# Stepwise substitutions in a minibinder against a bacterial mRNA interferase

The target is a bacterial mRNA interferase: MTTPKQGDIYLVVLDPTIGTEMAKTRPGVIISNDHANKGSNRVSIVPITSSNVVKVYPFEVFLPAKSESSLTCDSKIACDQVRSIDKRRLLKKLGSVSYDTMEGIKAALRLHFAL

The starting binder is: RRARRVELEIRRRDARGSRVVERLDYSEDRAEVKPVRGGRRQYFFDLTLRDRRRRYRAILGIDLDARGRLLVAAISVAGRNSARRYRVSARLVD

Folding the sequences together gives this model.
Amino acid sequence: MTTPKQGDIYLVVLDPTIGTEMAKTRPGVIISNDHANKGSNRVSIVPITSSNVVKVYPFEVFLPAKSESSLTCDSKIACDQVRSIDKRRLLKKLGSVSYDTMEGIKAALRLHFAL
Amino acid sequence: RRARRVELEIRRRDARGSRVVERLDYSEDRAEVKPVRGGRRQYFFDLTLRDRRRRYRAILGIDLDARGRLLVAAISVAGRNSARRYRVSARLVD
């Protein structure tokens, strides 16, 4: 198993969860920096969903089907649903986002957190 | 003294260059609710961009510093990743 890197897309076990937290096993993008990814048992991720992709808010990033990943449906990256997780929740690498998509994720995170 | 204005320009980028698809001069006192922290301001716009014969819904968020300069812009156009197609410039003007 290789070290997860920023921009990698992994299949992620999110359960158990509470309330409106995004749950299930679903794709997620590693957003933590690579120094942190190497030196910790945890990474930070933002999950991917195919629900309600018609409306994409500025703190979300649209990800077209079969563009930068093997995902079969149009999706969005929910950058407001940041989660710190143990690496053991990472099941399988599915691909990586492009440079442009990662820049979009960074902008969405900065907007969401007012950074 | 008069209300400050947000000057906003959105350009679409393609193989031949960029073109303006929206220009907006929006009075701050008619803006949606914005947080006020150390002079920083965030603005959110629900826009309809017009590009040739097509119209696209866009949702834009911007973050301006205390001097009214653009820190962050994030735009979603017709449910697509806007980083490849659209560039945003904005500033707050007295």

All structures and outcomes here come from computation, not from experiment.

## Step 1: I59M

Q: How does I59M, in the binder's fifth strand, alter the interaction with the target?

A: The predicted interaction is greatly enhanced. Ile59 rests against Lys55 and Pro58 in a target loop, and methionine keeps both while also reaching Tyr57. A longer side chain with no branch near the backbone probably follows this loop more closely. The variant becomes the incumbent, the best design so far and the basis for the next substitution.

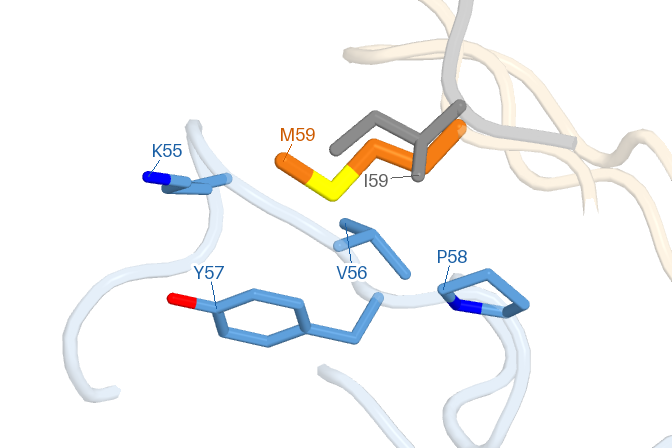
I59M beside target Lys55, Val56, Tyr57 and Pro58, with the old side chain gray, the new one orange and target residues blue. The close-ups each come from a single predicted structure, whose polar contacts are dashed; the text follows the consensus of the predictions, so the two can differ.

## Step 2: D63V

Q: Would the D63V variant be preferred over the incumbent?

A: No, the incumbent is predicted to bind far better and stays. Asp63, on the binder's fifth strand, only grazes target Arg110, Leu111 and Ala114, and valine retains just the brush with Leu111. Such faint contacts hardly explain the drop, though a negative charge near Arg110 may be useful.

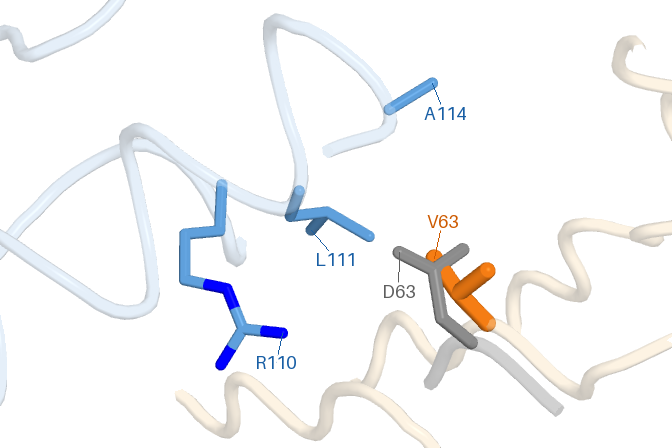
D63V with target Arg110, Leu111 and Ala114.

## Step 3: G61L

Q: With G61L, does the binder still hold onto the target as well as before?

A: No, its predicted hold is far weaker, and the substitution is dropped. Gly61, also on the fifth strand, lies just within reach of target Pro58 and Leu111. The leucine variant cannot be placed reliably on the target, so its contacts are unknown. Having no side chain may be what lets the strand approach so closely.

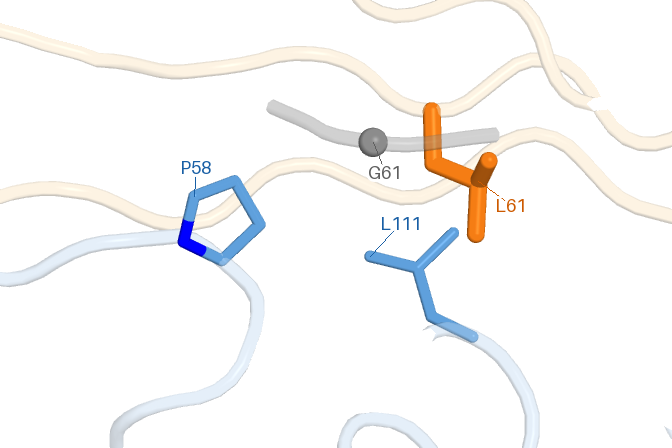
G61L, laid onto the earlier design's pose, with target Pro58 and Leu111.

## Step 4: F44I

Q: What does F44I, in the binder's fourth strand, do to the interaction?

A: The computed interaction is about the same, so Phe44 stays. Phenylalanine lies against target Leu111, whereas isoleucine meets Pro58. Binder Arg40 and Gln42 gain packing on target Ala114 and Leu111 respectively, and binder Asp46 forms a salt bridge with Lys55. Meanwhile, binder Val36 leaves Ala114 and Val72 leaves Ala107. The gains and losses appear to cancel.

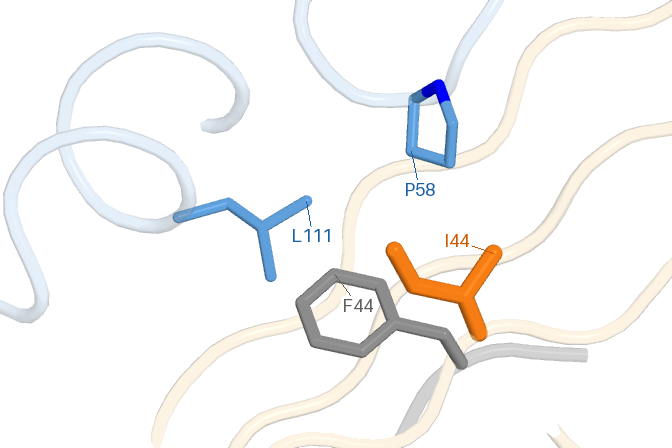
F44I with target Pro58 and Leu111.

## Step 5: M59W

Q: Would M59W be a better choice than the incumbent for engaging the target?

A: No, neither is predicted to bind better, and Met59 remains. Tryptophan covers target Lys55, Tyr57 and Pro58, as methionine does, and adds Val56. The site evidently has room for a large ring. Both residues reach Tyr57, which may matter more than further bulk.

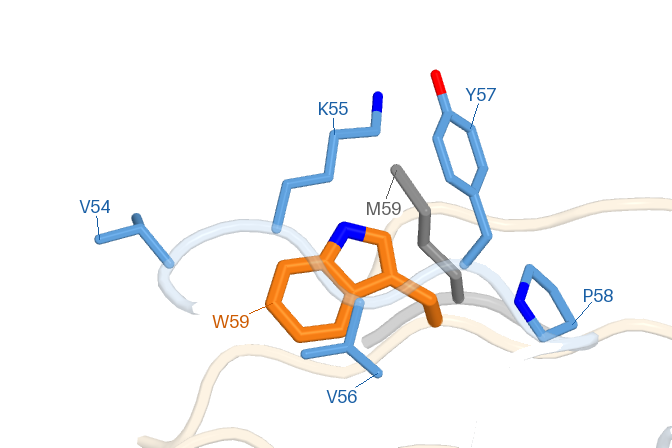
M59W along the target loop from Val54 to Pro58.

## Step 6: L71E

Q: Does the L71E variant keep as good a grip on the target?

A: No, the modelled grip is weaker, so Leu71 is kept. At this position on the binder's sixth strand, leucine and glutamate both merely skim target Arg110, and the new charge forms no salt bridge. Elsewhere, binder Asn81 loses its hydrogen bond to target Thr101, but the contacts leave the cause uncertain.

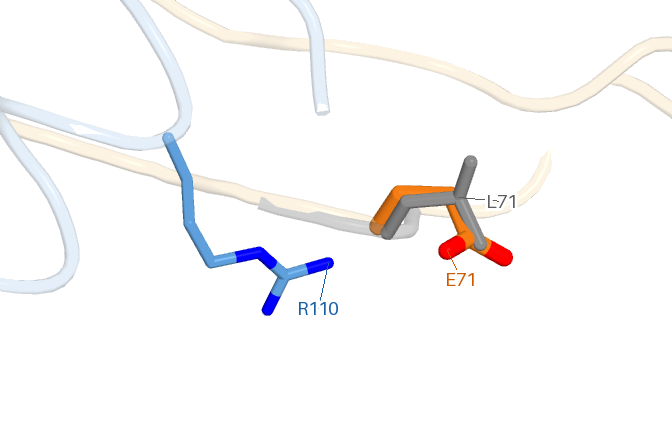
L71E with target Arg110.

## Step 7: V72M

Q: How does V72M, in the binder's sixth strand, change the interaction?

A: The predicted interaction is greatly diminished, and the incumbent stands. Val72 sits against Ala107 and Arg110 on a target helix. Methionine contacts both as well as Leu111, while binder Met59 picks up target Val56 and binder Arg84 picks up Tyr99. Added contact need not mean a better fit: the longer side chain may disturb how the strand lies against the helix.

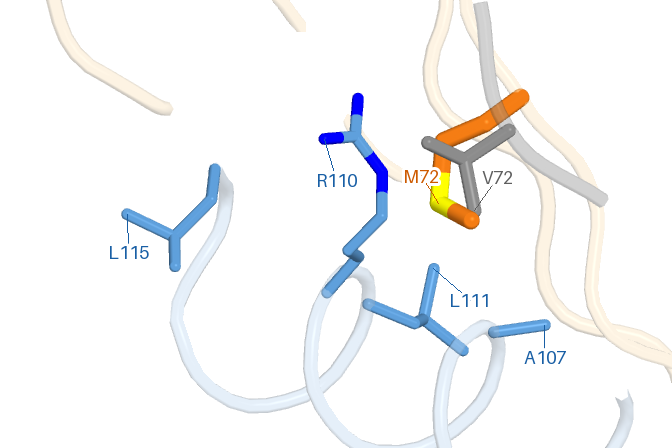
V72M with target Ala107, Arg110, Leu111 and Leu115.

## Step 8: R80K

Q: Would the R80K variant be favored over the incumbent?

A: No, they are expected to bind about equally, and Arg80 stays. Either side chain in this binder loop keeps a positive charge and only brushes target Phe62. The hydrogen bond from binder Asn81 to target Thr101 disappears here too, which suggests that its loss alone does not explain step 6.

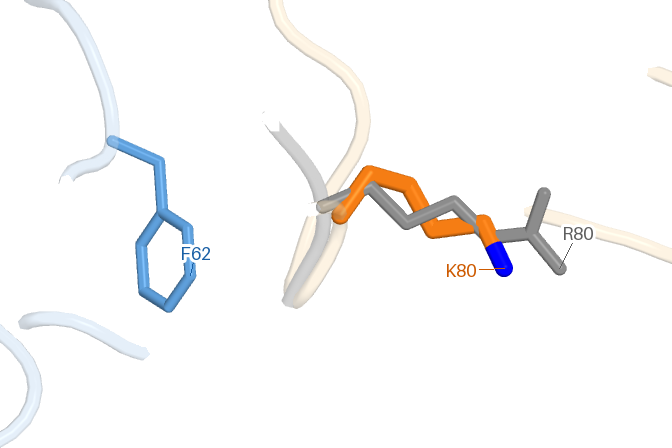
R80K with target Phe62.

## Step 9: V36L

Q: After V36L, does the binder hold on as well as it did?

A: Yes, and it is predicted to hold on better, making this the new incumbent. On the binder's third strand, both valine and leucine pack against target Ala114, and leucine's extra reach may make the nonpolar fit snugger. Binder Arg13 and Arg87 also gain salt bridges to target Asp100, so part of the benefit could be indirect.

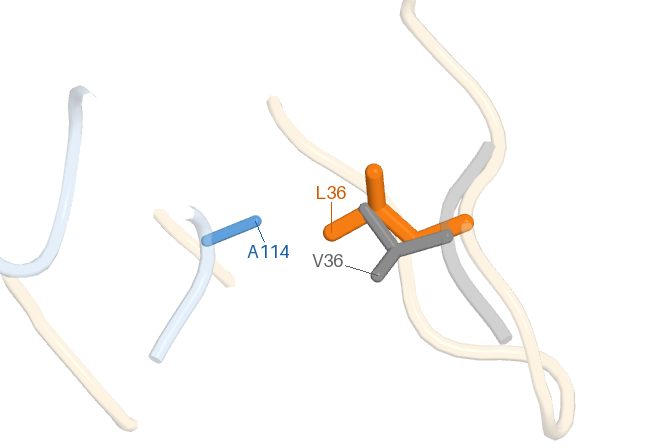
V36L with target Ala114.

## Step 10: R40F

Q: What effect does R40F have on the interaction?

A: The computed interaction is much diminished, and Arg40 is retained. From the binder's fourth strand, arginine donates a hydrogen bond to the backbone of target Ala114. A phenylalanine side chain cannot do so, and the variant has no dependable modelled placement. That polar contact probably helps anchor the binder at the end of the target chain.

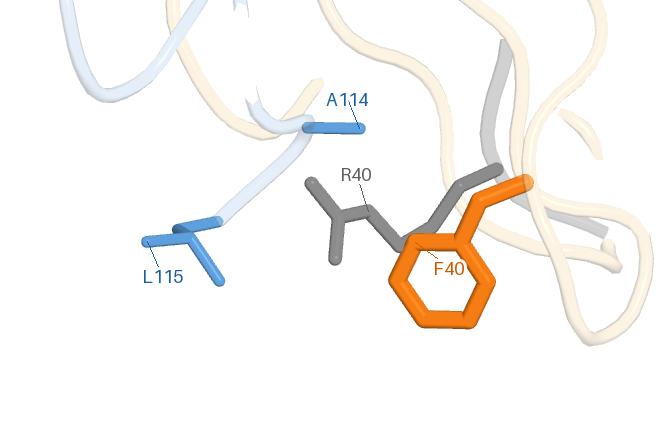
R40F, laid onto the earlier design's pose, with target Ala114 and Leu115.

## Step 11: G61Q

Q: Would G61Q be preferred to the incumbent?

A: No, the incumbent is expected to bind far better and remains. Glutamine presses on target Pro58 and Leu111, which glycine only grazes, and the binder shifts. Binder Glu32 now hydrogen bonds to target Tyr57, and Phe44 meets Tyr57 and Phe59. However, binder Arg13 loses its salt bridge to Asp100, and both Leu36 and Arg40 let go of Ala114. Since nonpolar leucine and polar glutamine both fare badly, lack of space is the likely problem.

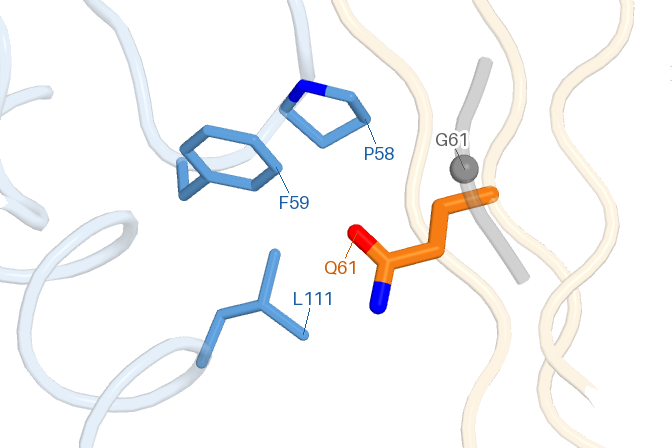
G61Q, with the old binder laid onto the new pose, near target Pro58, Phe59 and Leu111.

## Step 12: V77M

Q: Does the binder carrying V77M hold the target as firmly as the incumbent does?

A: Yes, its predicted hold is firmer, and it takes over as the incumbent. Val77, in a binder loop, has no consistent target contact, and methionine only brushes target Val56 and Phe62. Neighboring binder Ala78 gains packing on target Val54, while Val72 loses a contact with Leu111 and Arg87 its salt bridge to Asp100. The loop may settle better against the target, though these contacts do not establish why.

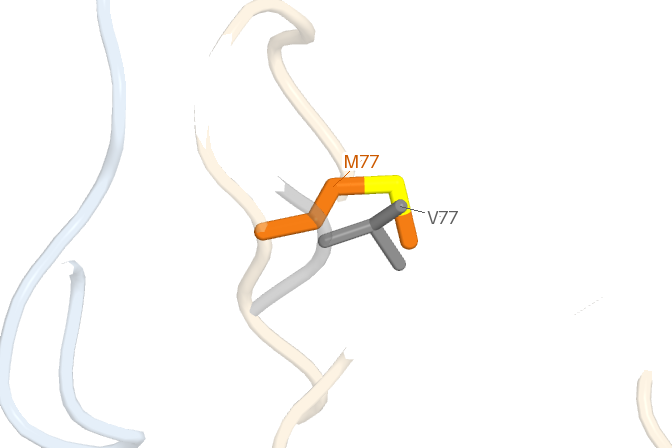
V77M, with no target residue close enough to be drawn.

## Step 13: L36D

Q: How is the interaction affected by L36D?

A: It is diminished in the prediction, so Leu36 stays. Leucine packs against target Ala114, but aspartate makes no lasting target contact, and binder Arg40 packs there instead. A short, charged side chain is a poor partner for a methyl group. With step 9, this suggests that the position benefits from nonpolar reach.

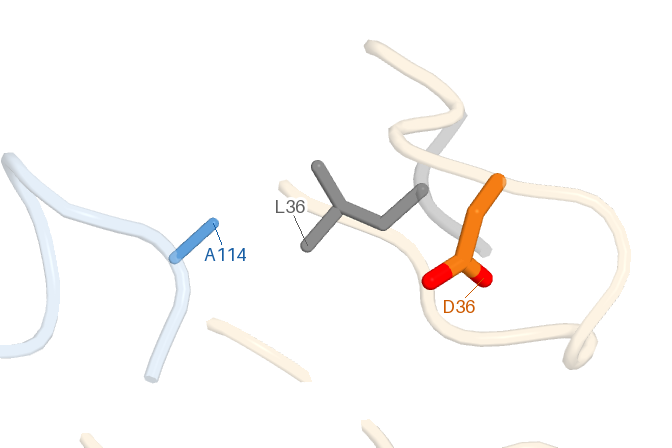
L36D with target Ala114.

## Step 14: A74I

Q: Would the A74I variant engage the target better than the incumbent?

A: No, predicted binding is about equal, and Ala74 is kept. On the binder's sixth strand, alanine contacts target Pro58, and isoleucine extends this to Ala107, Ala108 and Leu111. Binder Arg40 adds packing on Ala114 and a hydrogen bond to the Leu115 backbone, and Phe44 reaches Pro58. However, binder Leu71 loses a backbone hydrogen bond to target Arg110. The extra bulk seems to fit without net benefit.

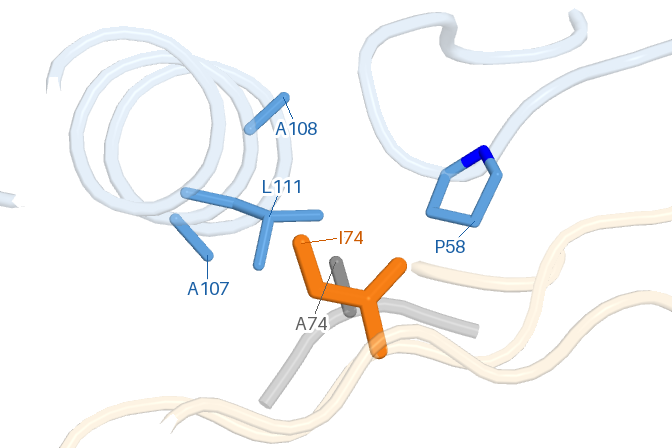
A74I with target Pro58, Ala107, Ala108 and Leu111.

## Step 15: R84T

Q: With R84T, does the binder keep its hold?

A: Yes, about as well by prediction, so the incumbent is unchanged. Arg84, in a binder loop, lies against target Glu68, Asp100 and Thr101 and forms a salt bridge with Glu68. Threonine keeps only the packing on Asp100. The bridge apparently contributes little, as is common for charge pairs exposed to water.

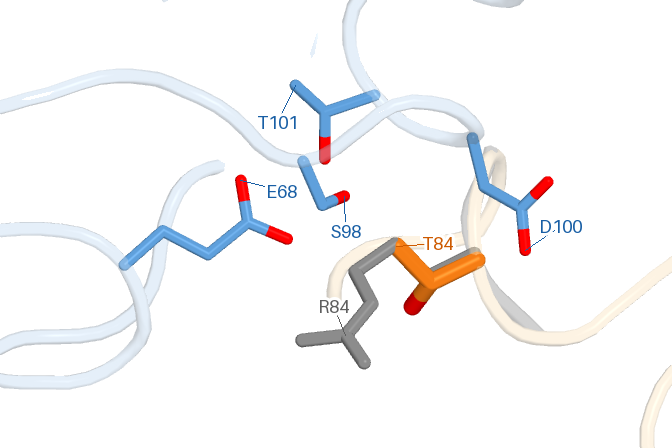
R84T with target Glu68, Ser98, Asp100 and Thr101.

## Step 16: L71D

Q: How does L71D alter the interaction?

A: It leaves the predicted interaction essentially unaltered, and Leu71 remains. Aspartate preserves the backbone hydrogen bond to target Arg110 and adds a salt bridge to that residue, while binder Gln42 gains packing on target Leu111. Negative charge is therefore tolerated here, and glutamate's poorer result may reflect its geometry or the earlier design it is tested in.

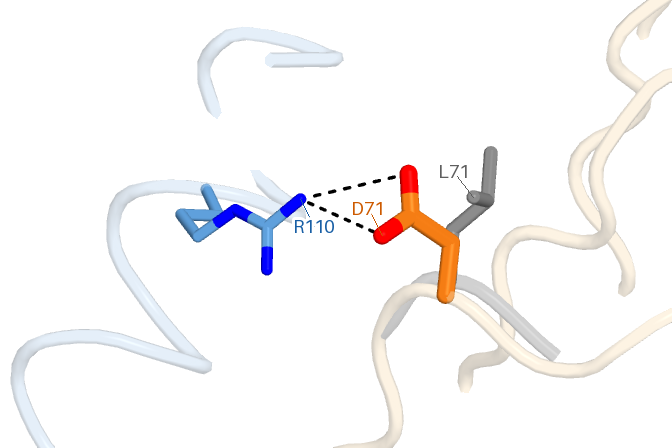
L71D with target Arg110.

## Step 17: L60F

Q: Would L60F be chosen over the incumbent?

A: No, neither has a predicted advantage, and Leu60 stays. Both side chains make only glancing contact with target Pro58. Because side chains alternate sides along a strand, this one, between binder Met59 and Gly61, probably points away from the interface.

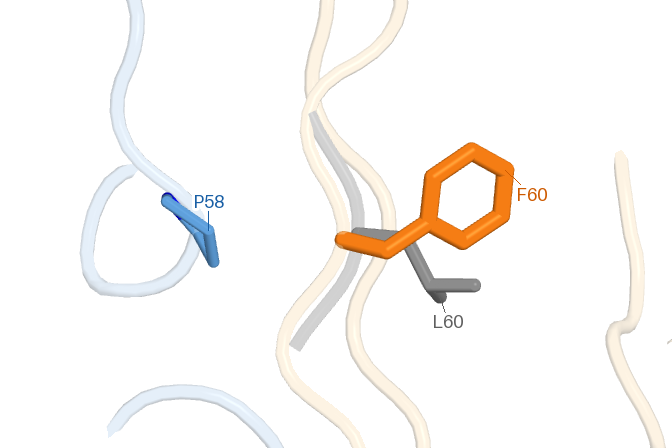
L60F with target Pro58.

## Step 18: V72W

Q: Does the V72W variant hold onto the target as well as the incumbent?

A: No, its computed hold is far weaker, and Val72 is retained. Tryptophan keeps valine's contacts with target Ala107 and Arg110, adds Leu111 and hydrogen bonds to the Ala107 backbone. Binder Ala74 moves from target Pro58 to Leu111, and Arg84 gains Glu103. Lost are binder Arg13's salt bridge to Asp100 and Leu71's backbone hydrogen bond to Arg110. As with methionine, a larger residue seems to upset the surrounding fit.

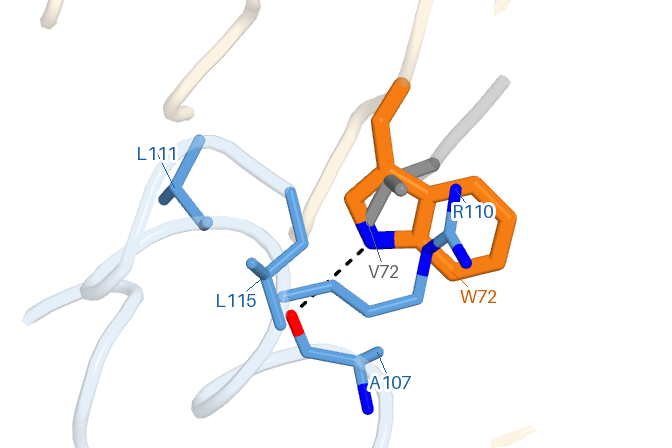
V72W with target Ala107, Arg110, Leu111 and Leu115.

## What the predictions favor

The best design overall carries I59M, V36L and V77M, and is predicted to bind far better than the starting binder, with a confidently modelled interface: RRARRVELEIRRRDARGSRVVERLDYSEDRAEVKPLRGGRRQYFFDLTLRDRRRRYRAMLGIDLDARGRLLVAAISMAGRNSARRYRVSARLVD

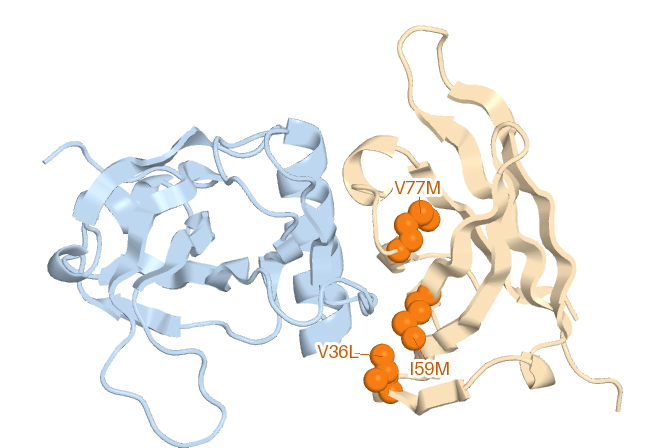
The final complex, with the target pale blue, the binder pale orange and the side chains that differ from the start as orange spheres.

The predictions favor binder strands that lie close against the target's Val54 to Pro58 loop and the helix bearing Ala107, Arg110 and Leu111. They favor long nonpolar side chains in particular places: methionine or tryptophan at binder position 59 for Tyr57 and Pro58, leucine at 36 for Ala114 and, for less clear reasons, methionine at 77. Binder Phe44 and Ala74 add packing, though either can be isoleucine.

Among the polar residues, the predictions favor keeping binder Arg40, which bonds to the target backbone, and Asp63 near target Arg110. Binder Gln42, Leu71 and Ser76 also make hydrogen bonds involving backbone, and Arg13 pairs with target Asp100. Removing the salt bridge at binder position 84 or adding one at 71 makes little predicted difference.

The changes to avoid, by these predictions, are aspartate at binder position 36, glutamate at 71, phenylalanine at 40, valine at 63 and, as the most repeated lesson, added bulk at Gly61 or Val72, where the target appears to leave little room.